# Recognition of a Histidine Phosphatase Family Protein by a Nanobody

The target is a histidine phosphatase family protein from Kineosporiaceae.

Target sequence: MNPPSRGVRVLLWRHGRTAYNHTNRWQGQLDADLDDVGREQAARAAEVLAKQVAGVPVHLVASDLRRAADTAAALSALVGLEPVLDRRLREIDAGAWEGLTRAEIADAGMRDELDAWARGEDVRIGRTGERRSEVGLRGAQAVAEHVRAVPEGGTLVVAAHGGLLRGAVLTLLGLDPAAWNVFGGLGNCAWAELSVRVDVASGGAPVDGSWRLIRYNVSAVDY

The site is a largely helical surface where leucine, alanine and glutamine side chains lie among charged residues, with arginine-bearing loops alongside. The binder is a nanobody, a single antibody variable domain. All structures and changes in binding described here come from a computational assessment of predicted interfaces, and none is measured.

Starting nanobody sequence: EVQLVESGGGVVQPGGSLRLSCAASGFTISSYLMSWVRQAPGKGPEWVSSIMFGGNFKLYADSVKGRFTISRDNSKNTLYLQMNSLRPEDTALYYCARDVVPGKDLYFTYSSQGTLVTVSS

The predicted pose of the binder on its target:
Amino acid sequence: MNPPSRGVRVLLWRHGRTAYNHTNRWQGQLDADLDDVGREQAARAAEVLAKQVAGVPVHLVASDLRRAADTAAALSALVGLEPVLDRRLREIDAGAWEGLTRAEIADAGMRDELDAWARGEDVRIGRTGERRSEVGLRGAQAVAEHVRAVPEGGTLVVAAHGGLLRGAVLTLLGLDPAAWNVFGGLGNCAWAELSVRVDVASGGAPVDGSWRLIRYNVSAVDY
Amino acid sequence: EVQLVESGGGVVQPGGSLRLSCAASGFTISSYLMSWVRQAPGKGPEWVSSIMFGGNFKLYADSVKGRFTISRDNSKNTLYLQMNSLRPEDTALYYCARDVVPGKDLYFTYSSQGTLVTVSS
Repeated sequence: MNPPSRGVRVLLWRHGRTAYNHTNRWQGQLDADLDDVGREQAARAAEVLAKQVAGVPVHLVASDLRRAADTAAALSALVGLEPVLDRRLREIDAGAWEGLTRAEIADAGMRDELDAWARGEDVRIGRTGERRSEVGLRGAQAVAEHVRAVPEGGTLVVAAHGGLLRGAVLTLLGLDPAAWNVFGGLGNCAWAELSVRVDVASGGAPVDGSWRLIRYNVSAVDY
Repeated sequence: EVQLVESGGGVVQPGGSLRLSCAASGFTISSYLMSWVRQAPGKGPEWVSSIMFGGNFKLYADSVKGRFTISRDNSKNTLYLQMNSLRPEDTALYYCARDVVPGKDLYFTYSSQGTLVTVSS
């Protein structure tokens, strides 16, 4: 008897800390580097993830922003794989908010937009940036596309950003963007675990309704 | 062997409606994210709308939200764009595309030949 679908494990891994995280500044698509704490976080998380994928095929993917690519590199060193870089996995383009604190955004005349965003409204941030729904769509598409490339019994590992990954999870699960604030933010180097079934006959297309959130906000310190 | 063929473009007055179609062959549209992209004269491509594989999740550009509706008919392997309350700024060559998402550096892997929509009095 031939199974009509197969399971794929997906690990969605937020990058390590940067100076912007430490000082509560919006990063968006600014290409900030990991700080020393972030590099240590990445190394510790990579050790845990390498054990979790030991003995199975791994497809390793990362945002092309340095903080995410460098986080993925810690796992690359342990599993002997180069990450596939994918710009669709970049953090939300925050437009005019990039580099600013919440107070600086408000003082720049963007308080109403900041308040709408904080309430969970799907507003275009930073005047010229993205909406949460747009980020979720591109993140979900990238994850679903890479799932097709995962061999049987394998695991997809995606190193990316907190906003991108939360939006992708919501979108893959079929949840309205208004549910964004129901999910807590992923910690630096924390990950979410999903499972999905894929249809072998359609080239590994995700089976509708088969995405499951198994764990959310898992940290290396839990091990 | 992947092909996308658009139809339904034409000349229409402001406030009018058109329905664009995109017949796909070489793949099953319900298994992929499908999008409409347009290119106005003298401008770069603009993402218009997407419909996610496997579901009814749909998303629209700010400029068309409330006026355009994306849909598909899986039995005909065809994607649609219903365009209502058309404006002169909707004048463009319209393409359907697979796996195209919104972004500043818009690009697509598979492009159709497009269908021209002209909105003018």

Residues are numbered sequentially along each chain, without an antibody numbering scheme. Each mutant is made from the best design so far, called the template, and is compared with it.

## 1. Phenylalanine 57 to leucine and aspartate 105 to glycine

In the starting nanobody, Phe57 rests against target Leu137 and Thr171, while Asp105 forms a salt bridge with target Arg87. The double mutant is predicted to bind far worse, and the template is unchanged.

No reliable binding geometry emerges. Losing the aromatic surface, the charge pair or both could be responsible.

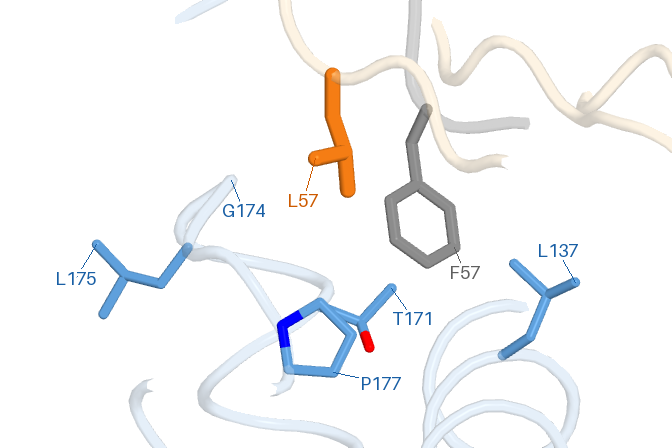
Phenylalanine 57 to leucine near target Leu137 and Thr171, with the old side chain in gray, the new one in orange and target residues in blue. In every panel, a dashed line is a polar contact in that particular model; some don't hold up in repeat predictions, and the text doesn't count them.

## 2. Glycine 103 to valine

Gly103, in the nanobody's third hypervariable loop (CDR3), has no persistent contact with the target. Its replacement is computed to be favorable, and this mutant becomes the template.

Val103 only grazes target Arg87 and Arg138. Meanwhile, binder Phe53 loses contact with target Pro206, and the Asp105 salt bridge opens. These contacts hardly explain the gain, although a branched residue may help by restricting a flexible loop.

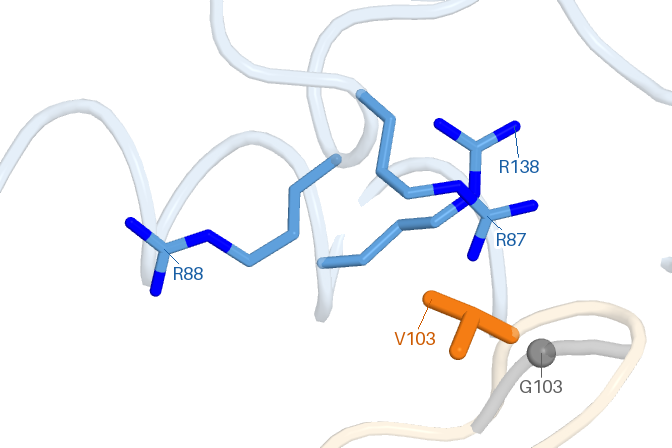
Glycine 103 to valine, with target Arg87, Arg88 and Arg138.

## 3. Leucine 33 to threonine and methionine 52 to leucine

Binder Leu33 lies against target Leu137 and Gln141, and binder Met52 against Leu137 and Thr171. Together the replacements are predicted to strengthen binding, and both are carried forward.

Thr33 makes a hydrogen bond to Gln141, while Leu52 keeps the contact with Leu137. Binder Ser50 now also reaches Leu137 and Phe53 regains target Pro206, though the backbone of binder Tyr60 loses its hydrogen bond to target Arg131. A small hydroxyl-bearing residue plausibly suits the glutamine amide better than leucine does, but either replacement could account for the gain.

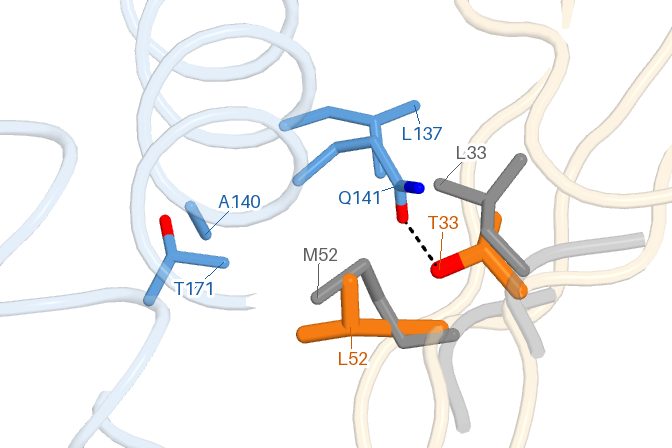
Methionine 52 to leucine and leucine 33 to threonine, with target Leu137, Ala140, Gln141 and Thr171.

## 4. Phenylalanine 53 to leucine

The ring of binder Phe53 occupies a nonpolar patch formed by target Ala144, Leu172 and Pro206. Leucine here is predicted to be strongly deleterious, so the template keeps phenylalanine.

The mutant cannot be placed on the target with confidence. Hydrophobic character alone appears insufficient, and the shorter, forked leucine may lack the reach or shape for this patch.

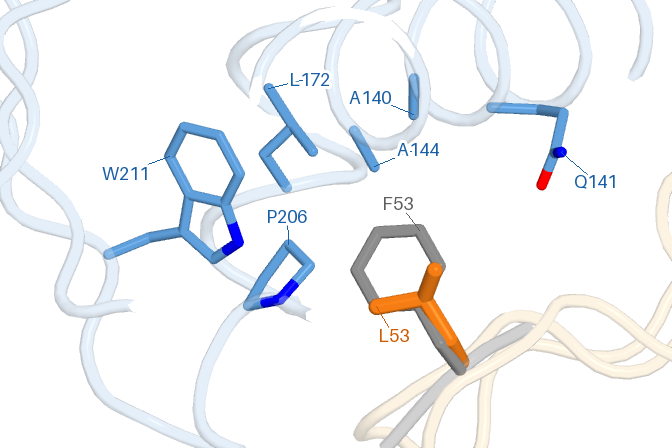
Phenylalanine 53 to leucine, with target residues including Ala144, Leu172 and Pro206.

## 5. Tyrosine 32 to histidine

Binder Tyr32 lies against target Arg148 and forms a hydrogen bond with it. The replacement is predicted to be roughly neutral, and the template stays as it is.

His32 makes only marginal contact with the arginine. Since so little changes, the tyrosine's interactions probably contribute less than their appearance suggests, as is common where water competes for polar groups.

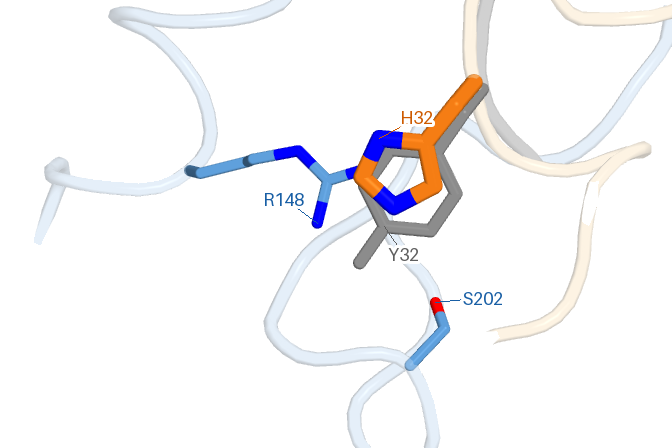
Tyrosine 32 to histidine, with target Arg148 and Ser202.

## 6. Valine 101 to tyrosine and lysine 104 to serine

In CDR3, Val101 nestles against target Leu137, Arg138 and Gln141, and Lys104 pairs with target Asp93. A large loss of binding is predicted for this mutant, and neither replacement is kept.

The modelled complex is too uncertain to assign new contacts. Tyrosine may be too bulky for the valine's space, and serine cannot form the lysine's salt bridge, but the two effects cannot be separated.

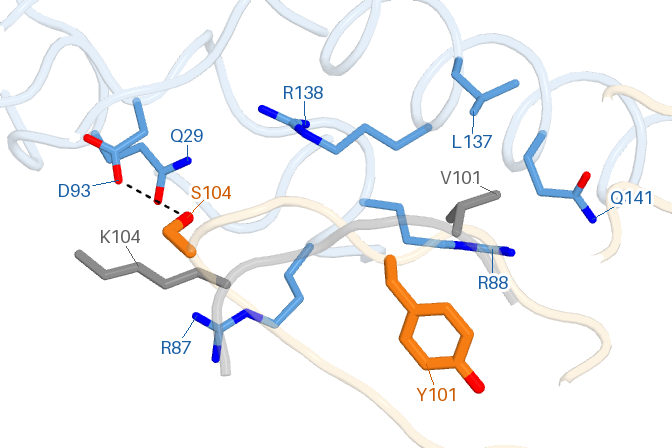
Valine 101 to tyrosine and lysine 104 to serine, with target residues including Asp93, Leu137, Arg138 and Gln141.

## 7. Valine 103 to glycine and lysine 104 to serine

In the present template, Val103 leans on target Arg138, next to the salt bridge between binder Lys104 and target Asp93. Replacing both is computed to be highly unfavorable, and the template is retained.

Gly103 makes no lasting contact, and Ser104 merely brushes target Arg88. Binder Ser50 also leaves target Leu137. Restoring glycine undoes an earlier gain, and losing the charge pair probably adds to the cost. Both mutants containing Ser104 fare poorly, although neither isolates it.

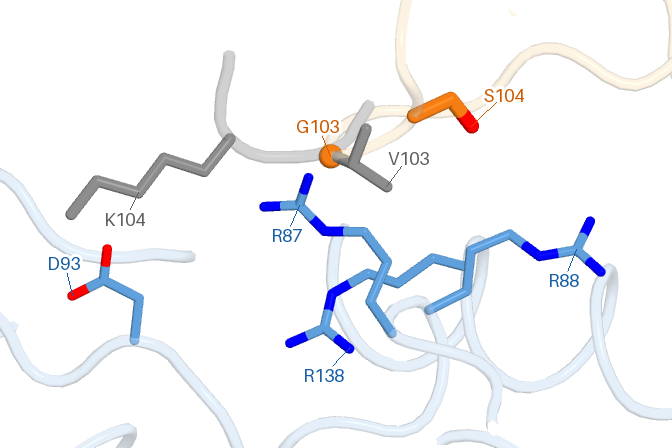
Valine 103 to glycine and lysine 104 to serine, with target Arg87, Arg88, Asp93 and Arg138.

## 8. Threonine 33 to leucine and valine 103 to threonine

Binder Thr33 is hydrogen-bonded to target Gln141, and binder Val103 contacts target Arg138. This pair of replacements is predicted to weaken binding and is set aside.

Leu33 again lies against target Leu137 and Gln141 without the hydrogen bond, while Thr103 scarcely reaches Arg138. Binder Ser50 and Val101 lose contact with Leu137, as does Phe53 with target Pro206. The larger residue at 33 may displace its neighbors, or the more polar residue at 103 may pack less well.

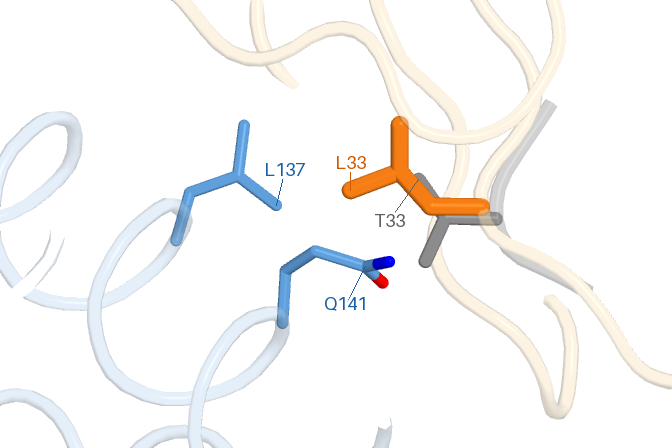
Threonine 33 to leucine, with target Leu137 and Gln141.

## 9. Tyrosine 32 to glutamate

This replacement puts a negative charge where binder Tyr32 meets target Arg148 through packing and a hydrogen bond. The mutant is predicted to bind much worse, leaving the template unchanged.

Glu32 does form a salt bridge with Arg148. However, the backbone of binder Ser31 loses its hydrogen bond to that arginine, and binder Ser50 and Phe53 part from target Leu137 and Pro206, respectively. The new charge pair may shift the nanobody, or fail to repay the cost of removing water from a carboxylate.

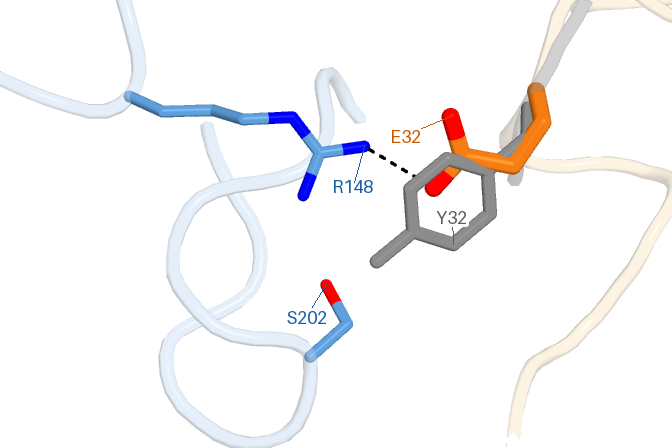
Tyrosine 32 to glutamate, with target Arg148 and Ser202.

## 10. Tyrosine 107 to aspartate

Tyr107, late in CDR3, has no consistent partner on the target. Predicted binding is about the same with aspartate, and the template is not replaced.

Asp107 comes just within reach of target Arg87 without forming a salt bridge, and binder Phe53 loses contact with target Pro206. Position 107 is probably too peripheral for its chemistry to matter much.

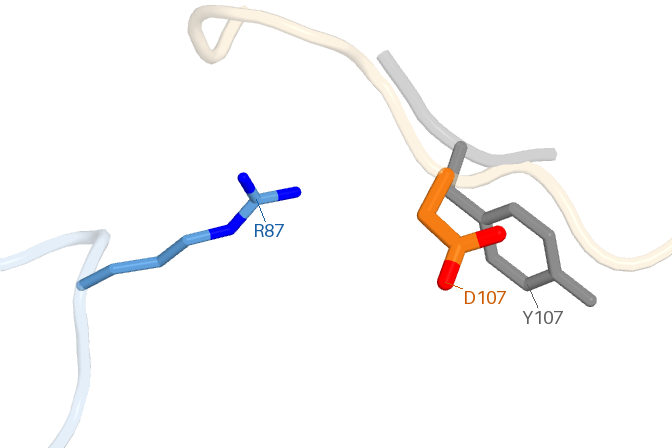
Tyrosine 107 to aspartate, with target Arg87.

## 11. Tyrosine 32 to histidine, phenylalanine 53 to methionine, leucine 106 to valine and tyrosine 107 to aspartate

Binder Tyr32 engages target Arg148, and Phe53 covers target Ala144, Leu172 and Pro206. Binder Leu106 and Tyr107 have no regular contacts across the interface. The combination is predicted to boost binding, and all four replacements enter the template.

Met53 retains Ala144 and Pro206. His32 lightly touches Arg148, Val106 grazes target Arg87, and Asp107 has no steady partner. Elsewhere, binder Leu52 gains contact with target Gln141, Val103 settles against Arg87, and the Tyr60 backbone recovers its hydrogen bond to target Arg131. Binder Asp99 loses a hydrogen bond to Gln141 but also moves clear of the like charge on target Glu145.

His32 and Asp107 are each about neutral alone, which points to Met53, Val106 or a joint effect. Long, flexible methionine may fit the nonpolar patch in a way that leucine cannot.

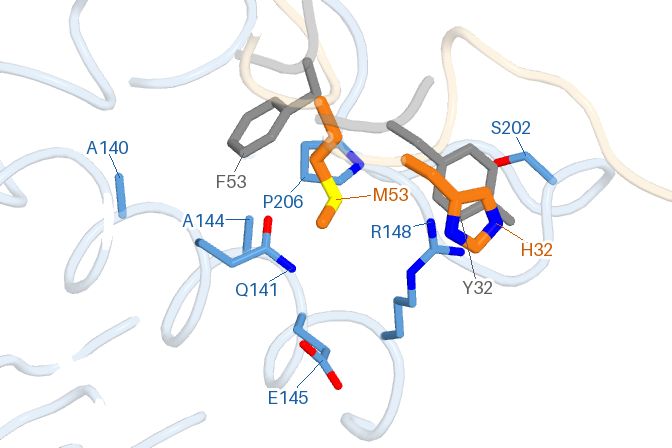
Phenylalanine 53 to methionine and tyrosine 32 to histidine, with target residues including Ala144, Arg148 and Pro206.

## 12. Leucine 52 to glutamine, methionine 53 to leucine, glycine 54 to arginine and phenylalanine 57 to tryptophan

These residues lie in the nanobody's CDR2. Leu52 contacts target Ala140 and Gln141, Met53 meets Ala144 and Pro206, and Phe57 meets Leu137 and Thr171. Gly54 skims target Pro206, Asp208 and Gly209. The replacements are predicted to diminish binding sharply, and none is adopted.

No dependable arrangement of the complex is found. Leu53 is already suspect from mutant 4, while added polarity at 52 and added bulk at 54 and 57 could each disturb the fit further.

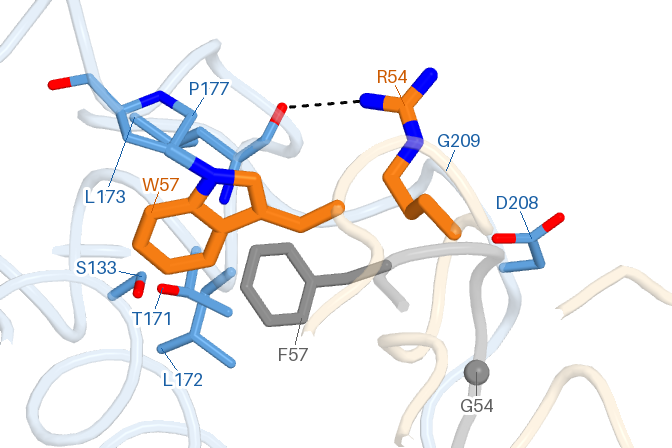
Phenylalanine 57 to tryptophan and glycine 54 to arginine, with target residues including Thr171, Asp208 and Gly209.

## 13. Serine 50 to asparagine

The small side chain of binder Ser50 sits against target Leu137. Asparagine is computed to be unfavorable, so serine remains.

Asn50 still touches Leu137, and binder Leu52 now does too. Farther away, binder Val106 packs against target Arg87, whose salt bridge with binder Asp105 is lost. The contacts give no clear cause, but a larger polar amide may be costly to bury beside leucine.

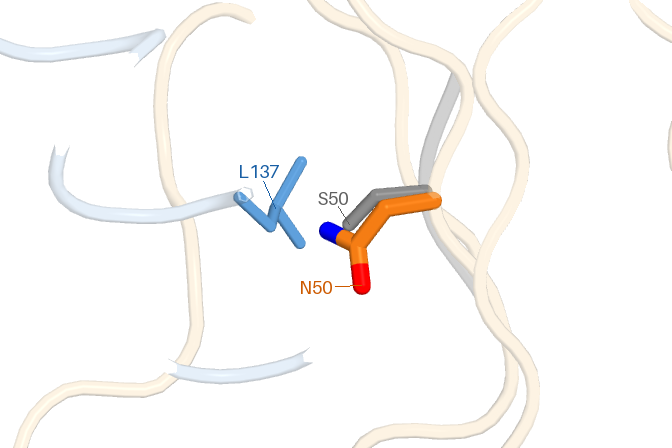
Serine 50 to asparagine, with target Leu137.

## 14. Leucine 52 to phenylalanine

Binder Leu52 rests on target Ala140 and Gln141. The aromatic replacement is predicted to be essentially neutral, and the template keeps leucine.

Phe52 spreads over target Leu137, Ala140, Thr171 and Leu172. Binder Asp99 regains its hydrogen bond to Gln141, but Tyr60 loses its backbone bond to target Arg131, and binder Asp62 approaches the like-charged target Glu134. The broader packing may be offset by these adjustments.

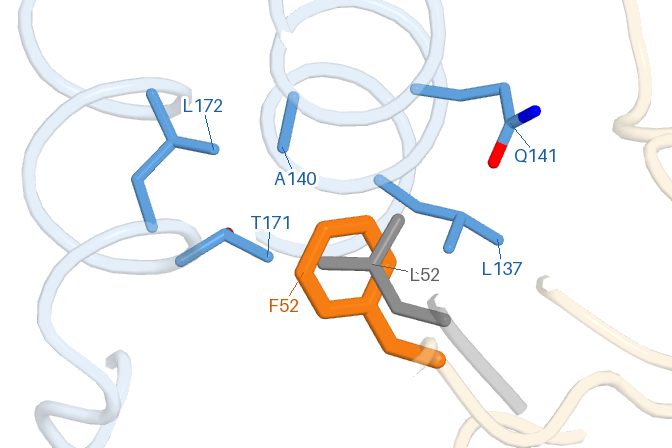
Leucine 52 to phenylalanine, with target Leu137, Ala140, Gln141, Thr171 and Leu172.

## The resulting design

The best design is mutant 11, which has a confidently modelled interface and is predicted to bind far better than the starting nanobody. It differs from the start by His32, Thr33, Leu52, Met53, Val103, Val106 and Asp107.

Final sequence: EVQLVESGGGVVQPGGSLRLSCAASGFTISSHTMSWVRQAPGKGPEWVSSILMGGNFKLYADSVKGRFTISRDNSKNTLYLQMNSLRPEDTALYYCARDVVPVKDVDFTYSSQGTLVTVSS

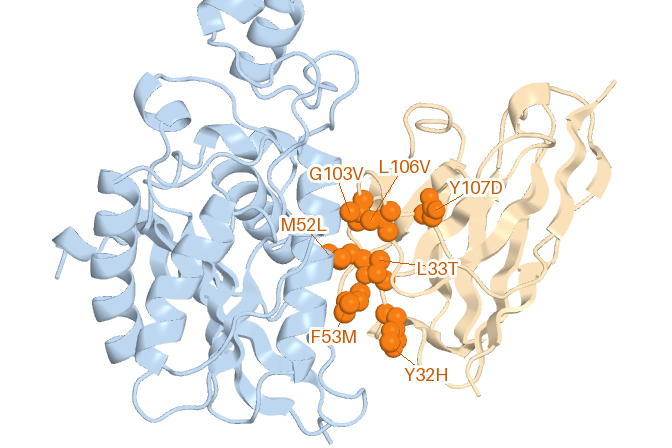
The final complex, with the target in pale blue, the nanobody in pale orange and side chains that differ from the start as orange spheres.

## What the target asks of a binder

The predictions favor a closely fitted nonpolar center. Binder Phe57, Leu59 and Val101 surround target Leu137, with serine preferred to asparagine beside them at position 50. Position 52 accepts leucine or phenylalanine. Position 53, facing target Ala144 and Pro206, accommodates phenylalanine or methionine, whereas leucine is strongly disfavored.

Around this center, the favored design has hydrogen bonds from Thr33 to target Gln141 and from the Ser31 backbone to target Arg148. Salt bridges join binder Lys104 to target Asp93, Asp62 to target Arg124 and Arg131, and Asp105 to target Arg87, though none is tested alone. Valine is preferred to glycine at binder position 103, while position 32 tolerates tyrosine or histidine, and 107 tyrosine or aspartate.

The predictions argue against glutamate at 32 and, less directly, against losing Lys104 or enlarging residues 33 and 101. On this surface, an added salt bridge or a wider contact is not enough to improve predicted binding, and each must be weighed against the interactions it displaces.